Mutating a nanobody against ATG10

The target was the ubiquitin-like-conjugating enzyme ATG10 from Gibberella zeae.

Target sequence: MSIENFPSLNSEEFTEACHHLDRQYCQAPLGSERARWKLRLCNALCTDFSYGGGFTTYVQIRRPLEFDLDHGDLSLDLDGFSFSDEKGPHVSIAEDKDMLDAEEADEAALIRQRARPEIAMVEYEIHLHPTYRVPCLWFTLRNLPADEPAFDVDTVFRRLVPDEYKAGLRTLGNVGGISADHHPITGVPSFFVHPCLLGDAISKFECDRTNYLMIWLGLVGGCVGLWVPKEMAMQ

Starting nanobody, numbered sequentially: QLQLVESGGGLVQAGGSMRLSCAASGSAVVLMTGWHRQAPGKQRELVAAIIHYYPKYDDSVKGRFTISRDNTKNTVYLQMNSLKVEDTAVYYCARLVLRPDGSEWYWGQGTQVTVSS

Predicted structure:
């Protein structure tokens, strides 16, 4: 399945690439990683004039933040971790098996009482950029301690960015690095990795609709702590 | 400043094997890492590259060469098996780095590989 104007994607090509990524996730032998690394497809109605008669497909990926906080953050309990559907403008296009699986899994453990805060996590989203026509990686930190602001670039660098990338990402700044804008679905200020320089990089690989997003995640994800599970990437 | 140092090259008989190593130092937004080669009188060409777990190989080396990365992520290897005379070239370690004005390969000094018949 070739891409007509590679590295750019039209909406149909991007939607198909999202479905291939979801299939790779669903088929991967993730074992215990499936509790810690969640992926689902979503749809949302686009409200701007680039709206072409329906909805847009995008990908959500969630994982816990695994950095220990100084001052005694000792462990994470992942038993209840799942996508929780707060009401929003998007419509899921897949059967929500991950939510059903989370609901059914380990009900006996839900009886045990635990006095702990919600697990700190990061939610990544992959949207097709309307101008650059390449994927764009958005991300939001959730459930951080009250003294650690989620919408703060210093928090992002401390919690998500590996040390070897910190200086380089700061040098890139808002062009090619971490930037902020209104989220394409909710309108809330959110961070994204600016996509303008990644088209050249991905053009050095032979991509079609089946492997585009896997390769793209390998290019963009590491600098903000998004590593595709090995079992998923090696299929 | 990203600096790359290759090692492991030399003379080998056709059919033999050789492993190249590339150690890196410095800080950069590295998008992928790989190996290129330049034979006498020819342009530099990509041999192998790796992003995370996803390798890419030139057709001329598929099945013979393997790219891998050390667990520390600072060293990349190229295992070359079943070497042919046409594999003779200077091999360059490379990393694709994201810069404000686009992506760019950073190169090591190169290491000579000579395959004799």
């Amino acid at each position: 399945m070739s891409i007509e104007n590679f590295p750019s994607l039209n909406s149909e090509e991007f939607t198909e690439a999202c479905h291939h990524l979801d299939r790779q996730y669903c088929q991967a032998p993730l074992g215990s990683e499936r509790a810690r690394w969640k992926l689902r497809l979503c749809n949302a109605l686009c409200t701007d004039f680039s709206y072409g008669g329906g909805f847009t497909t995008y990908v959500q990926i969630r994982r816990p933040l695994e950095f220990d906080l100084d001052h005694g953050d000792l462990s994470l309990d992942l038993d209840g971790f799942s996508f929780s559907d707060e009401k929003g403008p998007h419509v899921s296009i897949a059967e929500d098996k991950d939510m059903l699986d989370a609901e059914e899994a380990d009900e006996a453990a839900l009886i045990r009482q635990r006095a702990r805060p919600e697990i700190a996590m990061v939610e990544y989203e992959i949207h097709l950029h309307p101008t650059y026509r390449v994927p764009c990686l958005w991300f939001t930190l959730r459930n951080l301690p009250a003294d650690e602001p989620a919408f703060d670039v210093d928090t992002v660098f401390r919690r998500l960015v590996p040390d070897e990338y910190k200086a380089g990402l700061r040098t890139l700044g808002n062009v090619g690095g971490i930037s902020a804008d209104h989220h394409p679905i909710t309108g809330v200020p959110s961070f994204f990795v600016h996509p303008c320089l990644l088209g050249d990089a991905i053009s050095k690989f032979e991509c079609d609709r089946t492997n585009y997003l896997m390769i793209w995640l390998g290019l963009v994800g590491g600098c903000v702590g998004l590593w595709v599970p090995k079992e998923m990437a090696m299929q | 400043q990203l600096q790359l140092v290759e090692s492991g090259g030399g003379l080998v008989q056709a059919g033999g094997s050789m492993r190249l190593s590339c150690a890196a130092s410095g800080s950069a937004v590295v998008l992928m890492t790989g190996w290129h080669r330049q034979a006498p009188g020819k342009q530099r060409e990509l041999v192998a590259a790796i992003i995370h777990y996803y390798p890419k190989y030139d057709d001329s080396v598929k099945g013979r060469f393997t790219i891998s990365r050390d667990n520390t992520k600072n060293t990349v290897y190229l295992q070359m098996n079943s070497l042919k005379v046409e594999d003779t070239a200077v091999y360059y370690c490379a990393r694709l780095v994201l810069r404000p004005d686009g992506s760019e390969w950073y190169w090591g000094q190169g290491t000579q590989v000579t395959v004799s018949s």

All structures and effects described here were predicted rather than measured, and real binding may differ.

1. The first variant changed A to K at position 28 and V to I at 29 in CDR1, and L to V at 96 in CDR3. The old residues respectively grazed target E164 and Y165, lay against G168, L169 and L172, and rested on K204. Predicted affinity was lower, so the starting design remained the parent sequence. No reliable pose emerged to explain why.

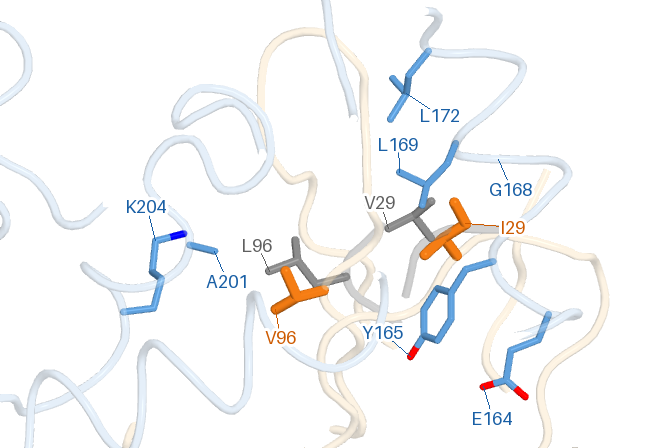
Positions 29 and 96, mutated to I and V, near target L169 and K204, with old side chains gray, new ones orange and target residues blue. These views use one predicted model apiece and draw its polar contacts as dashes; some don't hold up in repeat predictions, and the text doesn't count them.

2. Next came A to P at position 28, L to P at 31 and, in CDR2, K to R at 56. A28 had skimmed target E164 and Y165, L31 had contacted L219, and K56 had brushed K204 through E206. Predicted affinity hardly moved. In a shifted pose, R56 hydrogen-bonded to the target's E206 backbone while binder V29 lost its packing, so gains may have offset losses.

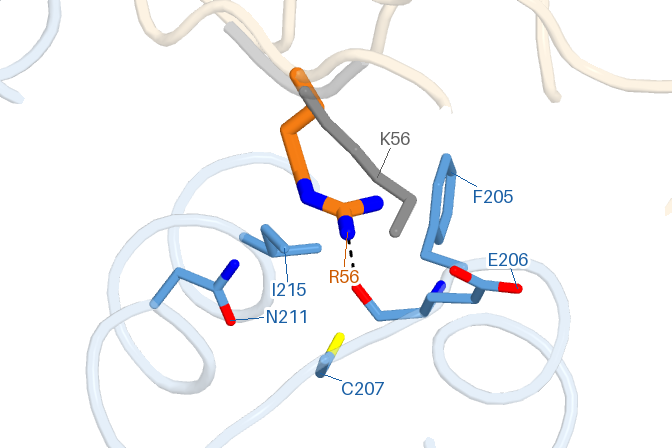
K to R at position 56 near target E206 and I215, with the old binder overlaid on the new pose.

3. This variant combined K to F at position 56, L to Y at 96 and L to V at 98. K56 had grazed target K204 through E206, L96 had met K204, and L98 had met L172 and L197. The result was similar predicted affinity. The new aromatic rings reached target F205, I215, L198 and A201, but the binder shifted and its V29 again lost contact, possibly cancelling any benefit.

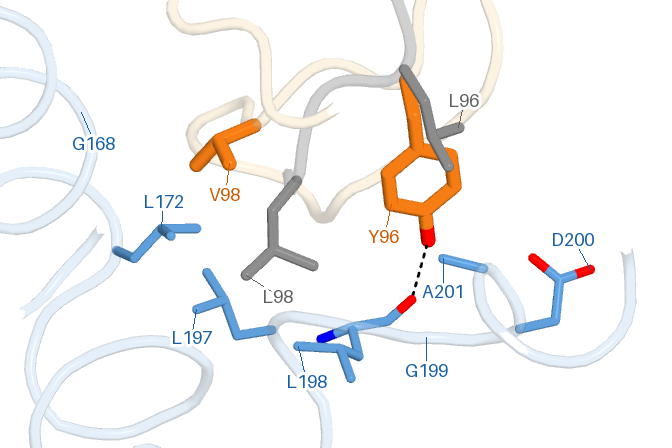
Positions 96 and 98, mutated to Y and V, near target L172, L197 and L198.

4. V to I at position 30 came with L to Y at 31 and S to V at 103. The originals respectively brushed target Y165, leaned on L219 and hydrogen-bonded to D200. Again, predicted affinity was essentially unchanged. Y31 and V103 added packing around target A201, perhaps balanced by binder I51 leaving target F205 and L219 as the pose moved.

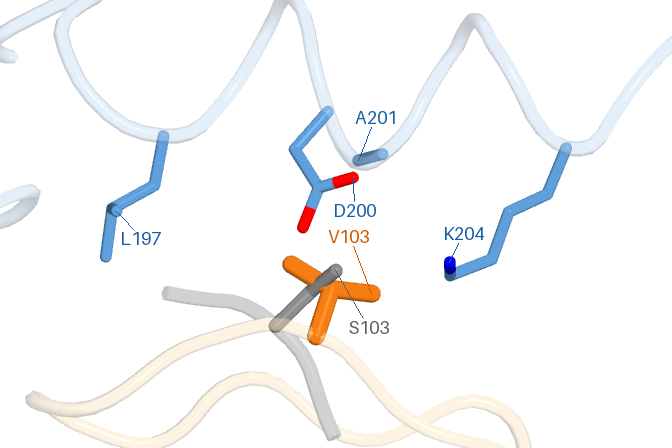
S to V at position 103 beside target D200, A201 and K204.

5. The next mutations were H to Q at position 52, R to G at 99 and D to G at 101. H52 had rested on target W227, while the other two lightly touched L197. Predicted affinity was higher, and this became the parent sequence. Q52 hydrogen-bonded to the target backbone at L217, L226 and V228, while the glycines made little contact. An amide suits exposed backbone because it both donates and accepts hydrogen bonds, but its contribution was not isolated.

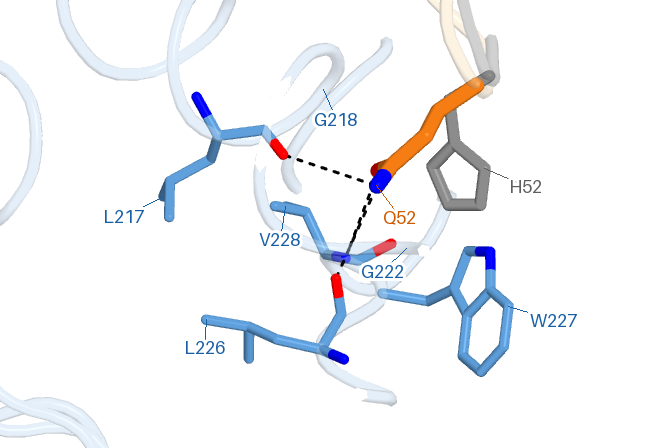
H to Q at position 52 near target L217, L226 and V228.

6. A single mutation, Q to R at position 52, replaced that backbone-bonding glutamine. Predicted affinity was probably lower, and the parent sequence stayed. R52 still lay against target W227 but made none of those hydrogen bonds, suggesting that the longer, charged side chain fitted less well.

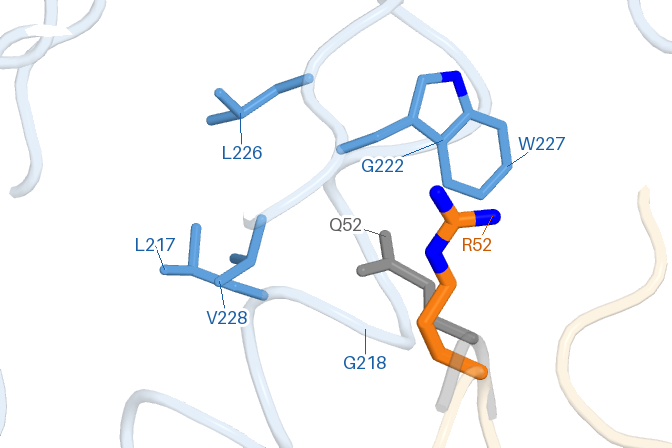
Q to R at position 52 near target W227 and V228.

7. L to N at position 31 replaced a leucine that by now only skimmed target L198, A201, G218 and L219. Predicted affinity was far higher, making this the parent sequence. N31 packed against and hydrogen-bonded to target Y165, and its backbone bonded to that of L219. Neighboring binder residues S27, V29 and V30 also gained contacts. A small polar side chain apparently seated CDR1 in a way that leucine, proline and tyrosine had not, despite the hydrophobic surroundings.

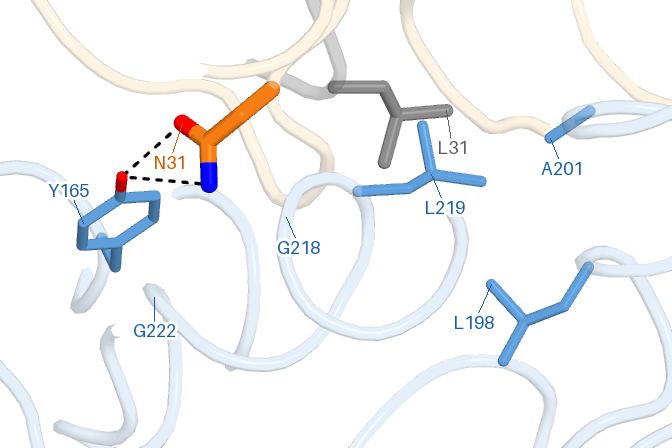
L to N at position 31 beside target Y165 and L219.

8. Within CDR3, R became W at position 95, G became I at 99 and S became Q at 103. R95 had grazed target Y165, G99 had grazed L172 and L197, and S103 had hydrogen-bonded to D200 and K204. This gave far lower predicted affinity. The binder adopted a different pose, with Q103 bonding to the target backbone at L197 and L219. Losing the serine's bonds or adding bulk could have been responsible.

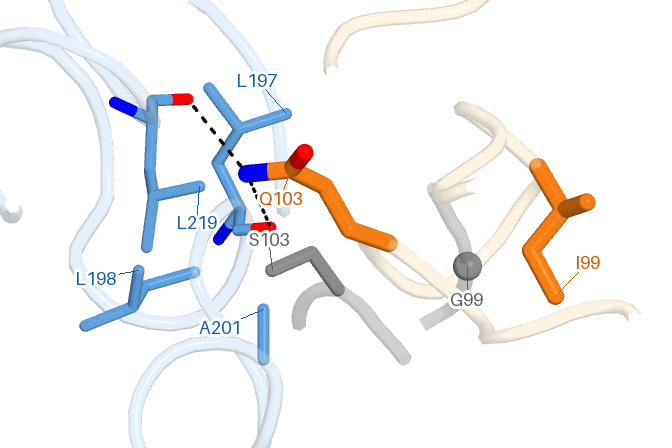
Positions 103 and 99, mutated to Q and I, near target L197 and L219, with the old binder overlaid on the new pose.

9. In CDR2, Q to N at position 52 accompanied Y to F at 53 and P to E at 55. Q52 had bonded to the target's V228 backbone, Y53 had covered K230, A233 and M234, and P55 had brushed F205. Predicted affinity came out lower. F53 kept the packing, but the shorter N52 lost the hydrogen bond. That loss, the missing tyrosine hydroxyl or a loop loosened without proline might each have mattered.

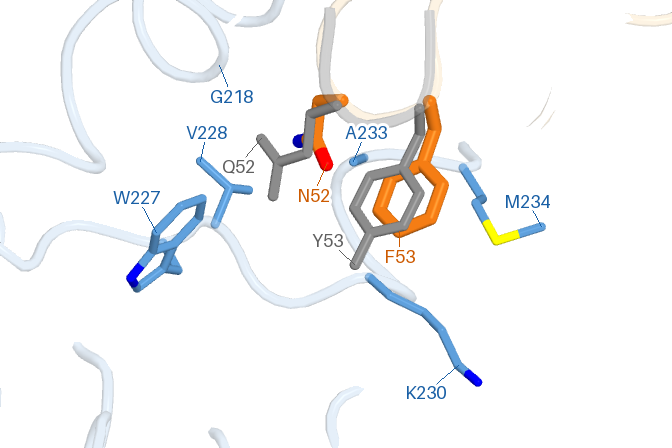
Positions 53 and 52, mutated to F and N, near target V228, K230 and A233.

10. This variant changed V to I at position 29, L to W at 96 and S to L at 103. V29 had nestled against target G168, L169, L172 and C223, L96 against A201 and K204, and S103 had bonded to D200 and K204. Predicted affinity was much lower. All three side chains grew, so crowding was plausible, but there was no dependable pose to confirm it.

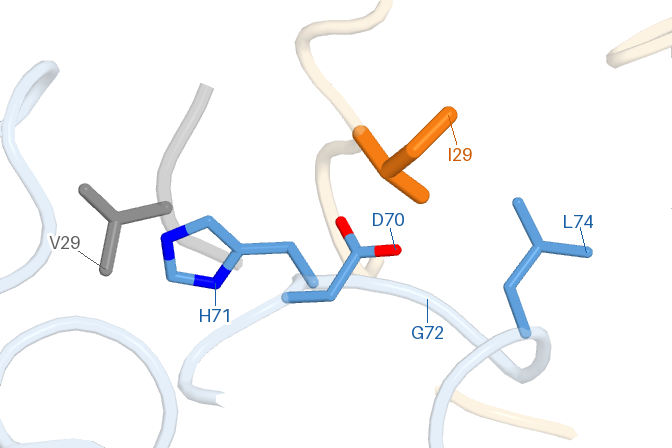
V to I at position 29 with target D70, H71 and L74, the old binder overlaid on the new pose.

11. I to V at position 51 shortened a side chain lying against target F205, I215, G218 and L219. Predicted affinity held about level, and the parent sequence was kept. V51 reached the same residues, suggesting that this hydrophobic patch accepted either branched side chain.

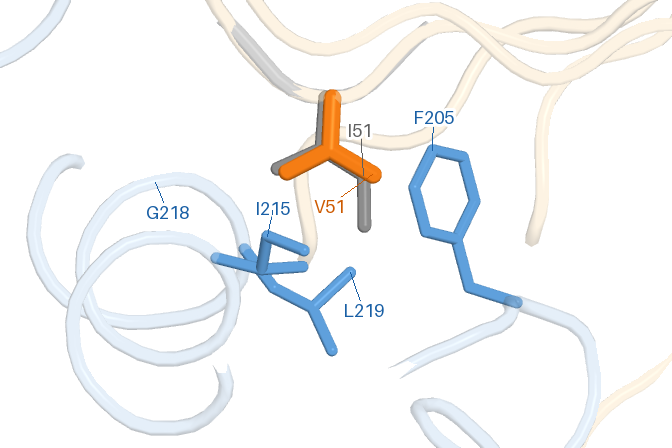
I to V at position 51 beside target F205, I215 and L219.

12. Then came G to Y at position 26, N to L at 31 and G to Y at 99. G26 had skimmed target E164, G99 had skimmed L172 and L197, and N31 had bonded to Y165 and L219. The variant had far lower predicted affinity. Neither tyrosine found much contact, and L31 met target L219 without the hydrogen bonds as the pose shifted. Undoing the mutation from variant 7 was the likeliest cause.

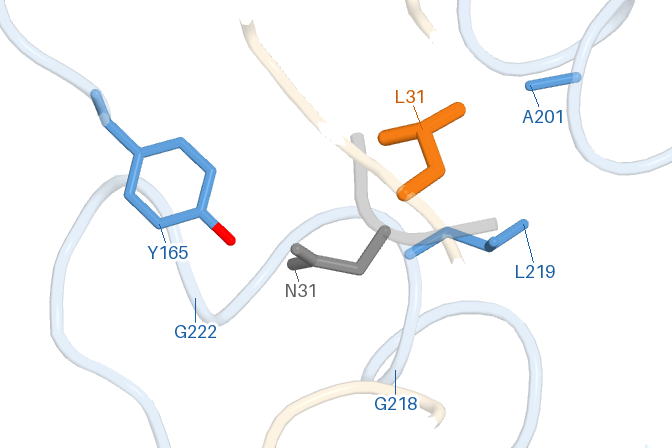
N to L at position 31 near target Y165 and L219.

13. Y to L at position 53 was combined with K to R at 56 and L to V at 98. Y53 had covered target K230, A233 and M234, K56 had bonded to the K204 backbone, and L98 had contacted L172 and L197. Predicted affinity ended up far lower. The binder shifted, L53 met target L74 instead, R56 lost the bond, and V98 made only glancing contact. Since the latter two mutations had appeared in neutral variants, suspicion fell on the lost aromatic ring, without proof.

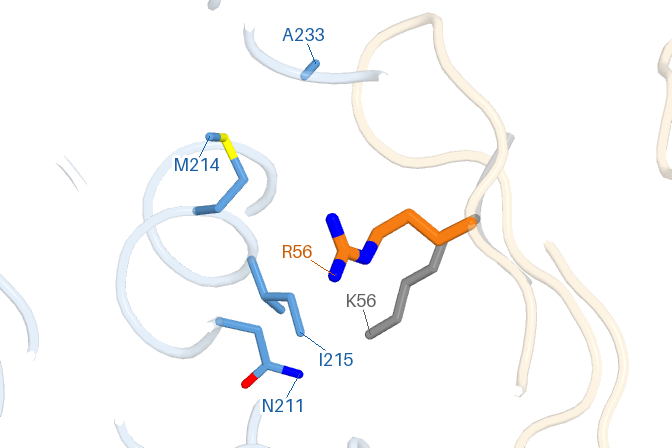
K to R at position 56 near target I215, with the old binder overlaid on the new pose.

14. V to I at position 30 joined I to V at 51 and Q to G at 52. V30 had touched target L219, I51 had occupied the F205 patch, and Q52 had bonded to the V228 backbone. Predicted affinity was higher, and the mutations were kept. I30 and V51 retained the packing. G52 gave up its bond, but binder Y53 now bonded to target V228, and binder A28 to the target's E164 backbone. Glycine may have let CDR2 settle differently, although its effect was not separated from the others.

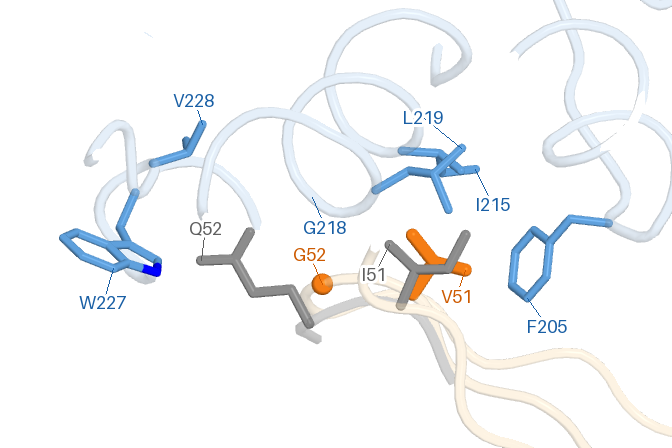
Positions 51 and 52, mutated to V and G, near target F205, G218 and V228.

Variant 14 was the best overall, with far higher predicted affinity than the start and a confidently modelled interface. It carried I30, N31, V51, G52, G99 and G101.

Final sequence: QLQLVESGGGLVQAGGSMRLSCAASGSAVINMTGWHRQAPGKQRELVAAIVGYYPKYDDSVKGRFTISRDNTKNTVYLQMNSLKVEDTAVYYCARLVLGPGGSEWYWGQGTQVTVSS

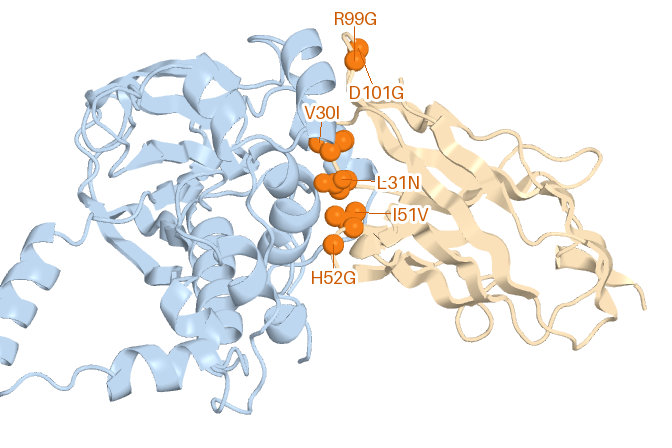
The final complex, with the target pale blue, the binder pale orange and side chains differing from the start as orange spheres.

Taken together, the predictions favored hydrophobic packing held in place by compact polar residues. The clearest preference was asparagine at binder position 31, bonding to target Y165 and L219. The best design also set aliphatic side chains at 29 and 98 against target L172, leucine at 96 against A201 and K204, and serine at 103 beside D200 and K204. Valine or isoleucine at 51 suited the target's F205 patch, while tyrosines at 53 and 54 supplied both packing and hydrogen bonds around target A233. Position 52 did well with glutamine or, in the final combination, glycine.

The predictions argued against leucine at binder position 31 and probably arginine at 52. Combinations that removed the tyrosine at 53 or crowded CDR3 with several larger side chains also fared poorly, and extra packing brought no predicted gain when it came with lost contacts elsewhere.